# Editing a minibinder against DinB

The target was the damage-inducible protein DinB from Bacillaceae.

Target sequence: MESRMIRALFEYNWKIREKWFAWCRQIPEEALLKERKGGYKGFLQTLFHIVDVEQRWLSGLLNNEVIKYNFADFDSLEAIIKFSRETQKCFITFFNNYTQERGTQILNAVNKNGENVAYLYIEILLHLAVHESHHVGQMSVWAREIGKEPVTANLIGLNVFNNEDWKY

Starting binder sequence: MTFEEILALYPSDRARNALRRARRRPGFSAEMKRNEHGVEYAQARYERNGEPRSFEVYPNYVDDDS

Backbone model:
Amino acid sequence: MESRMIRALFEYNWKIREKWFAWCRQIPEEALLKERKGGYKGFLQTLFHIVDVEQRWLSGLLNNEVIKYNFADFDSLEAIIKFSRETQKCFITFFNNYTQERGTQILNAVNKNGENVAYLYIEILLHLAVHESHHVGQMSVWAREIGKEPVTANLIGLNVFNNEDWKY
Amino acid sequence: MTFEEILALYPSDRARNALRRARRRPGFSAEMKRNEHGVEYAQARYERNGEPRSFEVYPNYVDDDS
């Protein structure tokens, strides 16, 4: 139950993210890079941040190490799309071995303030689901400000429980 | 520190392979650094198509405010 519900949230986020990638292909590059109020201050900057946060937490779950990339080094929509899909493949592999018991495992690490922290695996996974949806909501506001219809926020109708890529 | 000494700080294949791929690029350097709170990390710098690039690798670390 727990594993299936968490997988459905990630499936939702990835399906919506792919729709935002397609949406971005229809937008002039200048508008995608333009600095805007809130969040990570632009469409591409926000999409990069979503993927980079996802890969950083996954790296912690897999290896207790973090690789931190810079947006300046991901200078196109296509670079971000590639990064997203590579990270997604790694996450699918992680979920194939995920169980409810593994959700109670604890990641012990140091944060950027030098503090020792301990986080449940399930808390990290829920954080990633919520974190992305929060940022996507901001992109919807910016889309309307430039006169464009945003990508849907609806989870209902996306068939998030029927993905055969998941092993269980 | 030598490159091999830096690699030894990062036992995962993911981190080591990222550092090795960057090393094959022009302009490569790697340096251990500390942030404002004393947390150690490796900074790798290199060039791609004549442009400067960089990334950071942290051992035993989480970025828990994002």

All structures and binding outcomes here were predicted by computation, and none was measured.

## The strand pairing and its flanking loops

The first candidate combined S54R, F55L and S66Q. On the binder's third strand, Ser54 had hydrogen-bonded to target Asn70, and Phe55 had rested against target Ile67 and Tyr69. The backbone of the binder's terminal Ser66 had bonded to target Trp57 and His127. The edits were predicted to weaken binding greatly. The binder could not be placed reliably, so no single edit could be blamed.

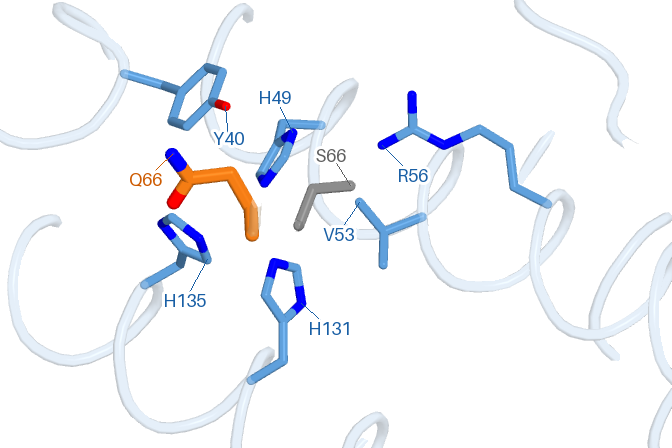
S66Q, with the old side chain in gray, the new one in orange, and target Tyr40, His49, Val53, Arg56, His131 and His135 in blue. Throughout, dashed lines are the polar contacts of just the one model drawn; the text follows the consensus of the predictions, so the two can differ.

S12N, A15L and N60Y were also made on the starting sequence. Binder loop residue Ser12 had touched target Asn63 and hydrogen-bonded to Glu65, helical Ala15 had grazed target Glu65 and Ile67, and Asn60 had made backbone bonds with target Asn64 and Val110. The set was computed to be highly unfavorable. Larger side chains may have crowded the interface, but there was no dependable structure to check.

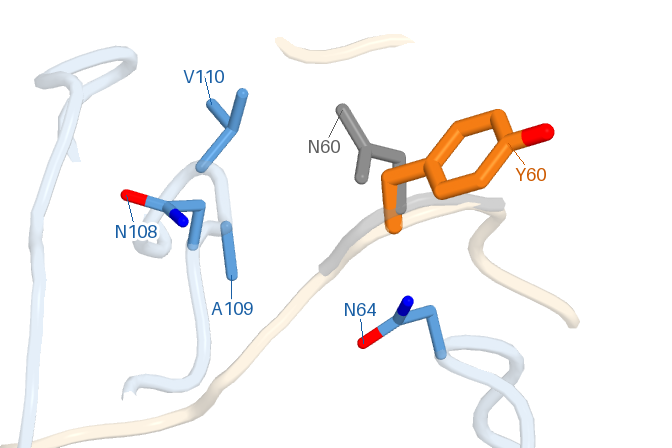
N60Y beside target Asn64, Asn108, Ala109 and Val110.

H37Q changed a binder loop histidine that had touched and hydrogen-bonded to target Asn113. The modelled interaction got weaker. Glutamine kept the contact without the hydrogen bond, although the contacts did not establish that loss as the cause.

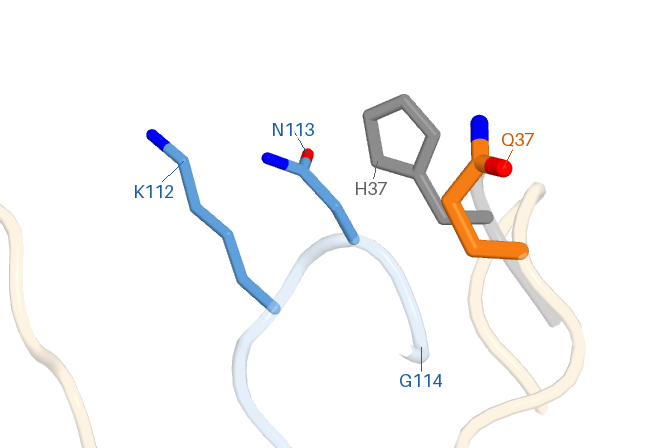
H37Q near target Lys112, Asn113 and Gly114.

## Around target Glu65

P59K replaced a third-strand proline that had only brushed target Asn64 and Glu65. The edit was predicted to boost binding greatly, and this candidate became the parent sequence. Lysine's contacts were just as faint, while binder Pro11 and Ser12 settled against target Glu65 and a few contacts elsewhere disappeared. Proline restricts the backbone and lacks an amide hydrogen, so removing it plausibly eased the strand's fit. A positive charge near the target glutamate may also have helped.

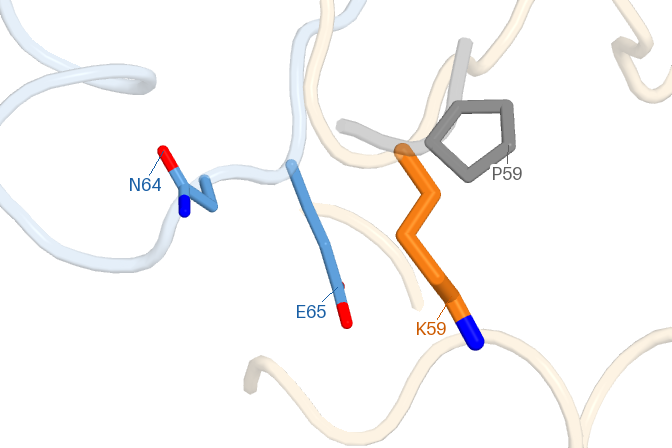
P59K alongside target Asn64 and Glu65.

Next came P11S, R14K and R25H. Binder Pro11 had leaned on target Glu65, Arg14 in the second helix had hydrogen-bonded to target Gln55 and Ser59, and binder Arg25 had no lasting target partner. The combination was computed to be favorable, and all three edits joined P59K in the parent sequence. Ser11 bonded to target Glu65 through both backbone and side chain, while Lys14 kept arginine's bonds and reached target Ile67. The added bonds were a plausible source of the gain, though no edit was tested alone.

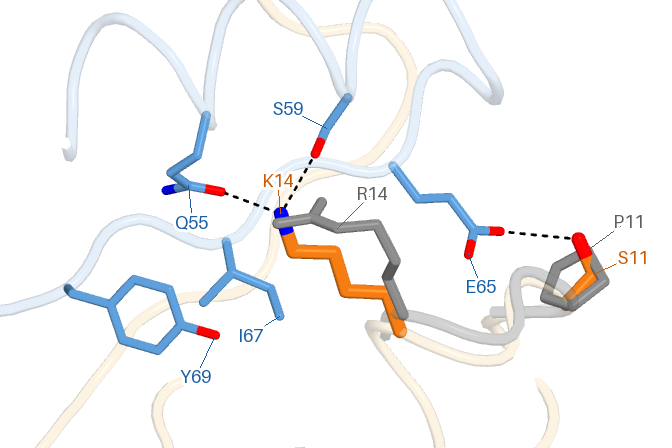
R14K and P11S with target Gln55, Ser59, Glu65, Ile67 and Tyr69.

## The binder's tail and the interface rim

Another candidate carried L9F, N60I and S66V. Leu9 in the binder's first helix had skimmed target Glu65, and the backbones of tail residues Asn60 and Ser66 had bonded to target Val110 and His127, respectively. Together the edits were predicted to diminish binding. Phe9 remained marginal, Ile60 traded its backbone bond for contact with target Ala109, and Val66 bonded to target Tyr40 instead. Binder Asn35 and His37 also lost their original hydrogen bonds, suggesting a less suitable seating along the target's Val110 to Asn113 stretch.

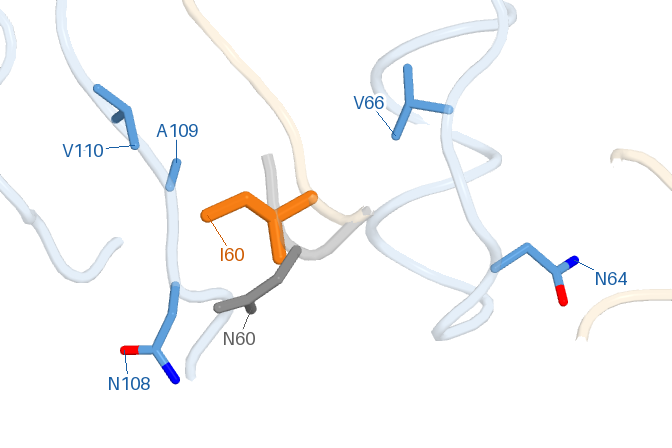
N60I among target Asn64, Val66, Asn108, Ala109 and Val110.

R48E reversed a charge on the binder's second strand, where arginine had made only glancing contact with target Asp73. Predicted binding was essentially unchanged, and the edit was not kept. Glutamate found no regular partner, so the position was probably too peripheral for its charge to matter much.

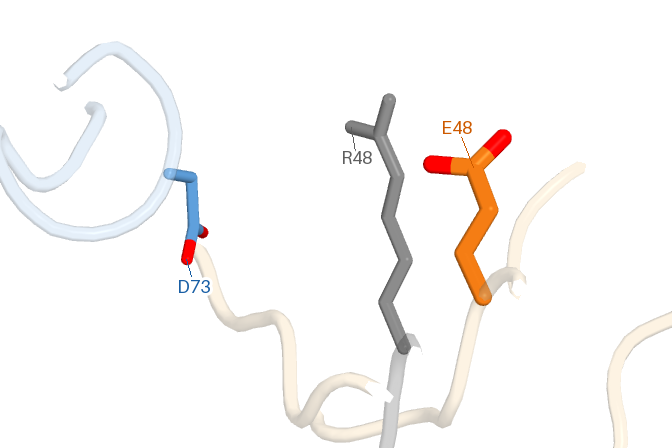
R48E and target Asp73.

K14S, H37T and V62F were tried together. Binder Lys14 had engaged target Gln55, Ser59 and Ile67, and binder His37 had bonded to target Asn113. In the tail, Val62 had nestled among target Trp57, Leu107, Ala109 and Asn111, with a backbone bond to Val110. The modelled interaction stayed about level, and the parent sequence stood. Ser14 and Thr37 lost the hydrogen bonds, but Phe62 held most of the hydrophobic patch, reached target Val66 and added a backbone bond to target Lys112. Gains and losses may have cancelled.

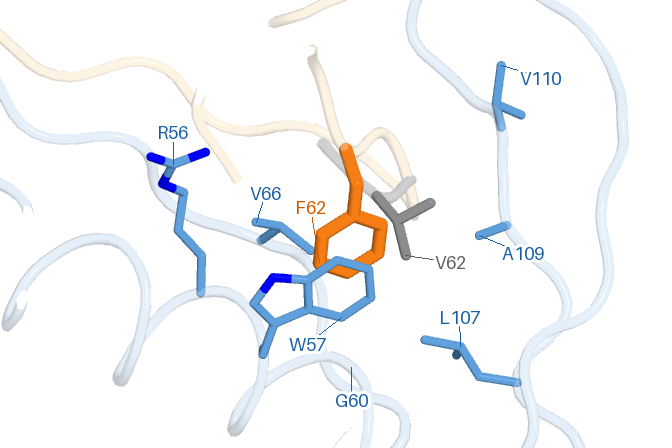
V62F with target Arg56, Trp57, Val66, Leu107, Ala109 and Val110.

## Along the target's Glu65 to Asn70 segment

Y10F removed the hydroxyl from a binder loop tyrosine lying against target Glu65. The edit was computed to be neutral and was set aside. Phenylalanine made the same contact, implying that the hydroxyl contributed little.

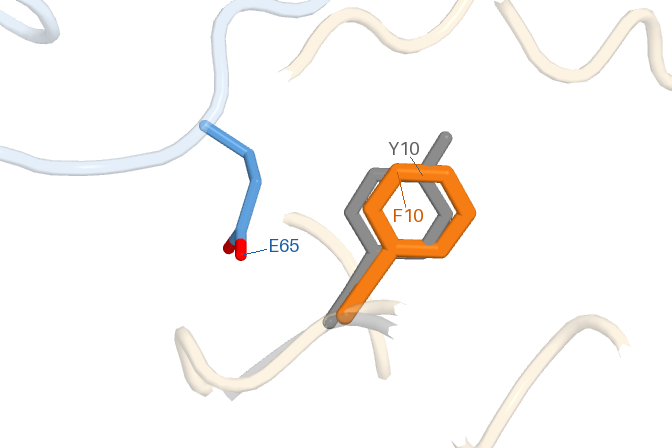
Y10F next to target Glu65.

K59R exchanged the binder lysine that, in the parent sequence, now rested on target Glu65. Predicted binding hardly moved, so lysine stayed. Arginine touched target Asn64 and Glu65 only lightly, consistent with charge or the absence of proline mattering more than close packing.

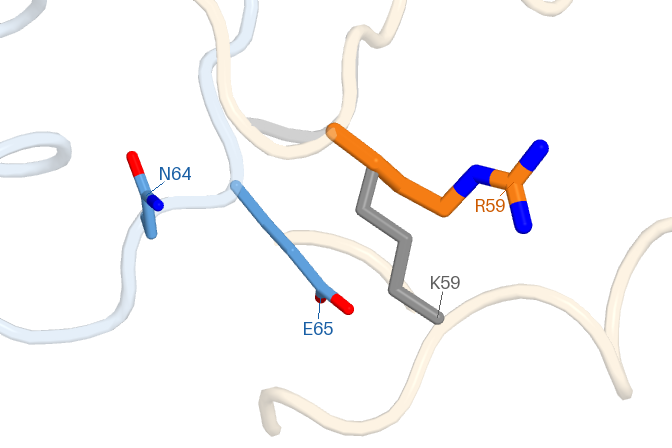
K59R beside target Asn64 and Glu65.

Y58N altered a third-strand residue whose backbone had paired with target Val66. The modelled interaction got much weaker. Asparagine preserved that pairing, so the local contacts did not explain the drop. Farther along, binder Asp64 lost its hold on target Trp57 and Asn111. Tyrosine suits a beta strand better than asparagine does, and may have steadied the strand that positions the tail.

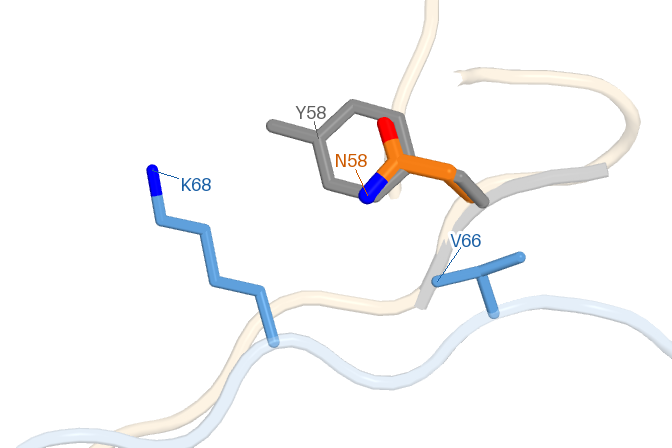
Y58N opposite target Val66 and Lys68.

S54A, F55L and K59M all fell on that same binder strand. Ser54 had bonded to target Asn70, Phe55 had covered target Ile67 and Tyr69, and Lys59 had touched target Glu65. This candidate was computed to be unfavorable. All three replacements made only faint contact. Losing the hydroxyl, the aromatic surface or the positive charge could each have contributed.

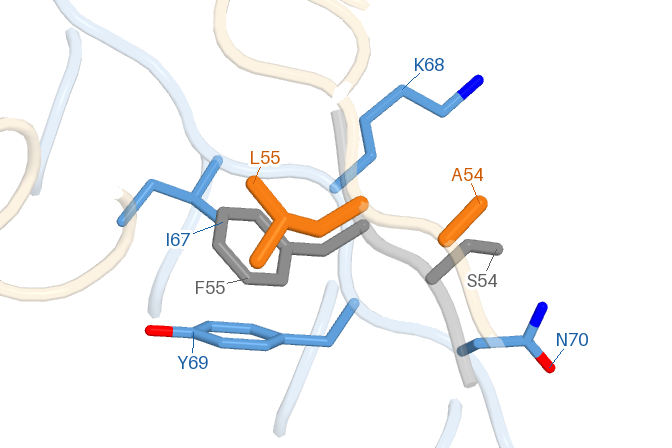
F55L and S54A along target Ile67, Lys68, Tyr69 and Asn70.

L9M, Y10L and E56D followed. Binder Leu9 had grazed target Glu65, Tyr10 had lain against it, and binder Glu56 had paired its backbone with target Lys68. There was no appreciable change in predicted binding, and the edits were dropped. Each replacement kept its predecessor's contacts. Position 56 bonded through the main chain, which probably explained its tolerance of a shorter acid.

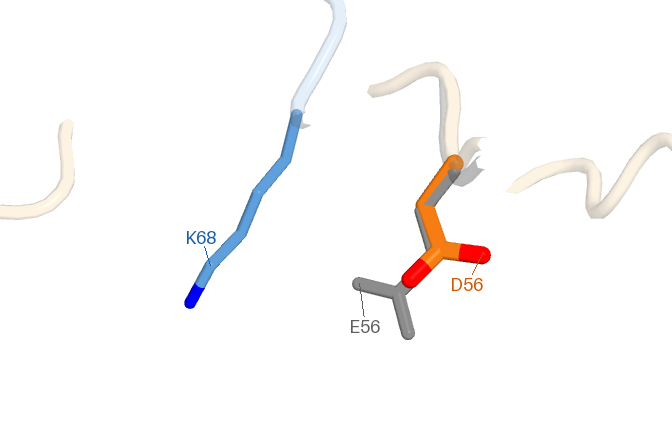
E56D across from target Lys68.

## The surface around target Trp57 and Asn111

H37R, K59P and V62I made up the next candidate. Binder His37 had bonded to target Asn113, Lys59 had met target Glu65, and Val62 had occupied the target's Trp57 patch while pairing with Val110. The set was predicted to diminish binding sharply. Arg37 lacked the hydrogen bond, Pro59 made scant contact, and Ile62 stayed on the patch but lost the backbone pairing. Given the earlier effect of P59K alone, restoring proline was the likeliest cause, though the other edits may have added to it.

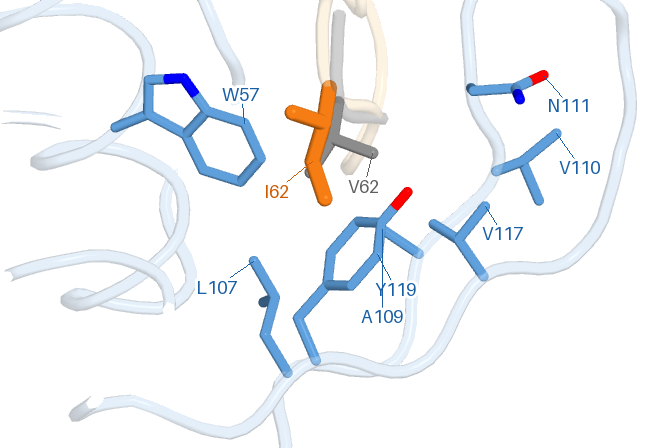
V62I among target Trp57, Leu107, Ala109, Val110, Asn111 and Tyr119.

K14R and R21A in the binder's second helix were combined with D64E in its tail. Lys14 had contacted target Gln55, Ser59 and Ile67, whereas Arg21 had no consistent partner. Asp64 had touched target Trp57 and hydrogen-bonded to target Asn111 and Tyr119. Computed binding was about the same, and the parent sequence was retained. Arg14 and Glu64 kept the hydrogen bonds while losing contact with target Ile67 and Trp57, respectively, which suggested that those packing contacts were dispensable.

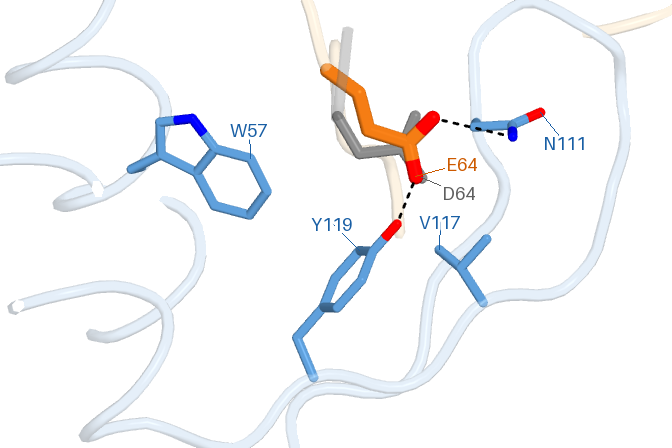
D64E with target Trp57, Asn111, Val117 and Tyr119.

Y61W, V62W and D64W put three tryptophans in the binder's tail. Tyr61 had lain against target Asn111 and Lys112, Val62 had sat on the hydrophobic patch, and Asp64 had bonded to target Asn111 and Tyr119. The modelled interaction became far weaker. Trp61 scarcely reached the target, Trp62 left the patch and made only a backbone bond to target Lys112, and Trp64 retained just the contact with target Trp57. The combined bulk probably prevented the tail from seating.

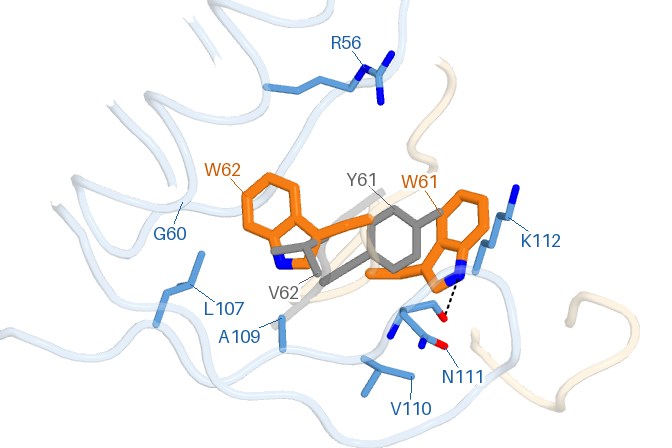
V62W and Y61W near target Arg56, Leu107, Ala109, Val110, Asn111 and Lys112.

## The target's Lys112 and Asn113 loop

N35G removed a side chain on the binder's first strand that had hydrogen-bonded to the backbone of target Lys112. The edit was computed to be roughly neutral and was not adopted. Glycine made no persistent contact, and binder His37 also lost its bond to target Asn113. Neither bond therefore appeared essential, which left the H37Q result unexplained.

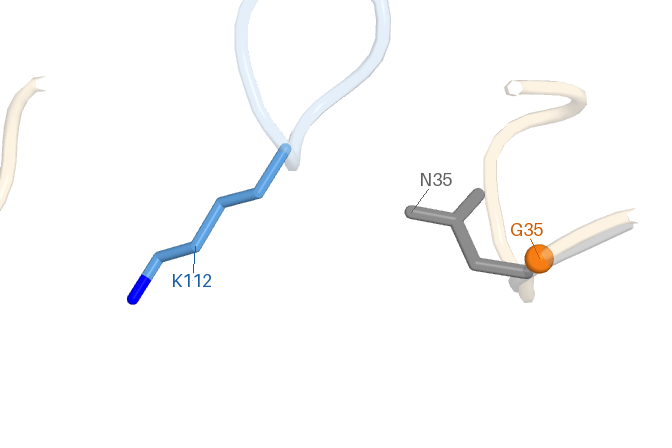
N35G beside target Lys112.

R23A, H37Y and D64E were made together. Arg23 in the binder's second helix had no regular target contact, His37 had bonded to target Asn113, and Asp64 had engaged target Trp57, Asn111 and Tyr119. The modelled interaction held about steady, and the parent sequence stayed. Ala23 remained uninvolved, Tyr37 touched target Asn113 without bonding, and Glu64 kept the bonds to target Asn111 and Tyr119, apparently preserving enough of the interface.

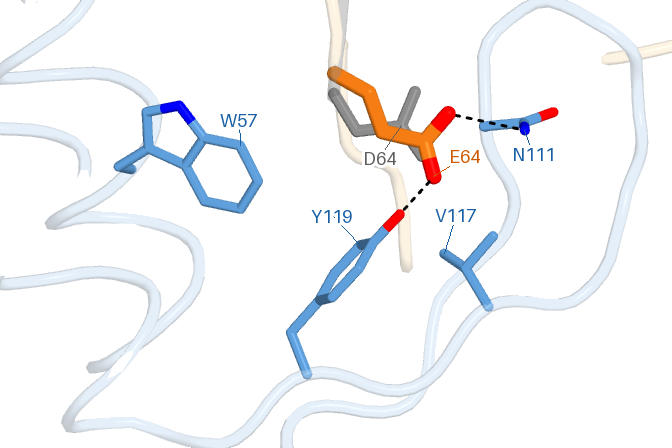
D64E facing target Trp57, Asn111, Val117 and Tyr119.

## The whole interface

The best design carried P11S, R14K, R25H and P59K. It was predicted to bind far more strongly than the starting design, with a confidently modelled interface.

Final binder sequence: MTFEEILALYSSDKARNALRRARRHPGFSAEMKRNEHGVEYAQARYERNGEPRSFEVYKNYVDDDS

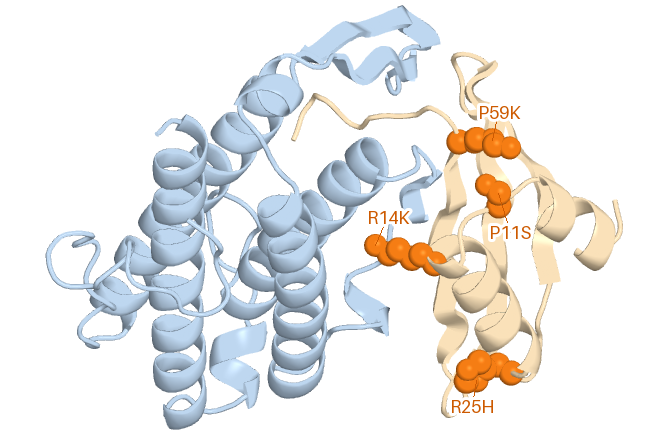
The final complex, with the target in pale blue, the binder in pale orange and side chains that differ from the start as orange spheres.

The predictions favored a binder strand pairing its backbone with target Val66 and Lys68. The clearest single-edit lessons were to keep tyrosine over asparagine at binder position 58, and to use lysine or arginine instead of proline at 59. Either acid served at 56. Combined edits suggested keeping binder Ser54 to bond with target Asn70 and aromatic Phe55 to cover target Ile67 and Tyr69.

Beside that strand, the favored design offered target Glu65 small hydrogen-bond donors at binder positions 11 and 12, plus a packing side chain at 10, where tyrosine, phenylalanine and leucine all served. Histidine was preferred to glutamine at binder position 37, while 14, 35 and 48 tolerated change.

In the binder's tail, the predictions favored backbone pairing with target Val110 from Asn60 and position 62. Valine at 62 suited the target's Trp57, Leu107 and Ala109 patch, and phenylalanine was tolerated in one combination. Aspartate or glutamate at binder position 64 maintained the bonds to target Asn111 and Tyr119. On the evidence of combined edits only, the changes to avoid were bulkier residues at binder positions 60 and 66 and a tail crowded with tryptophans.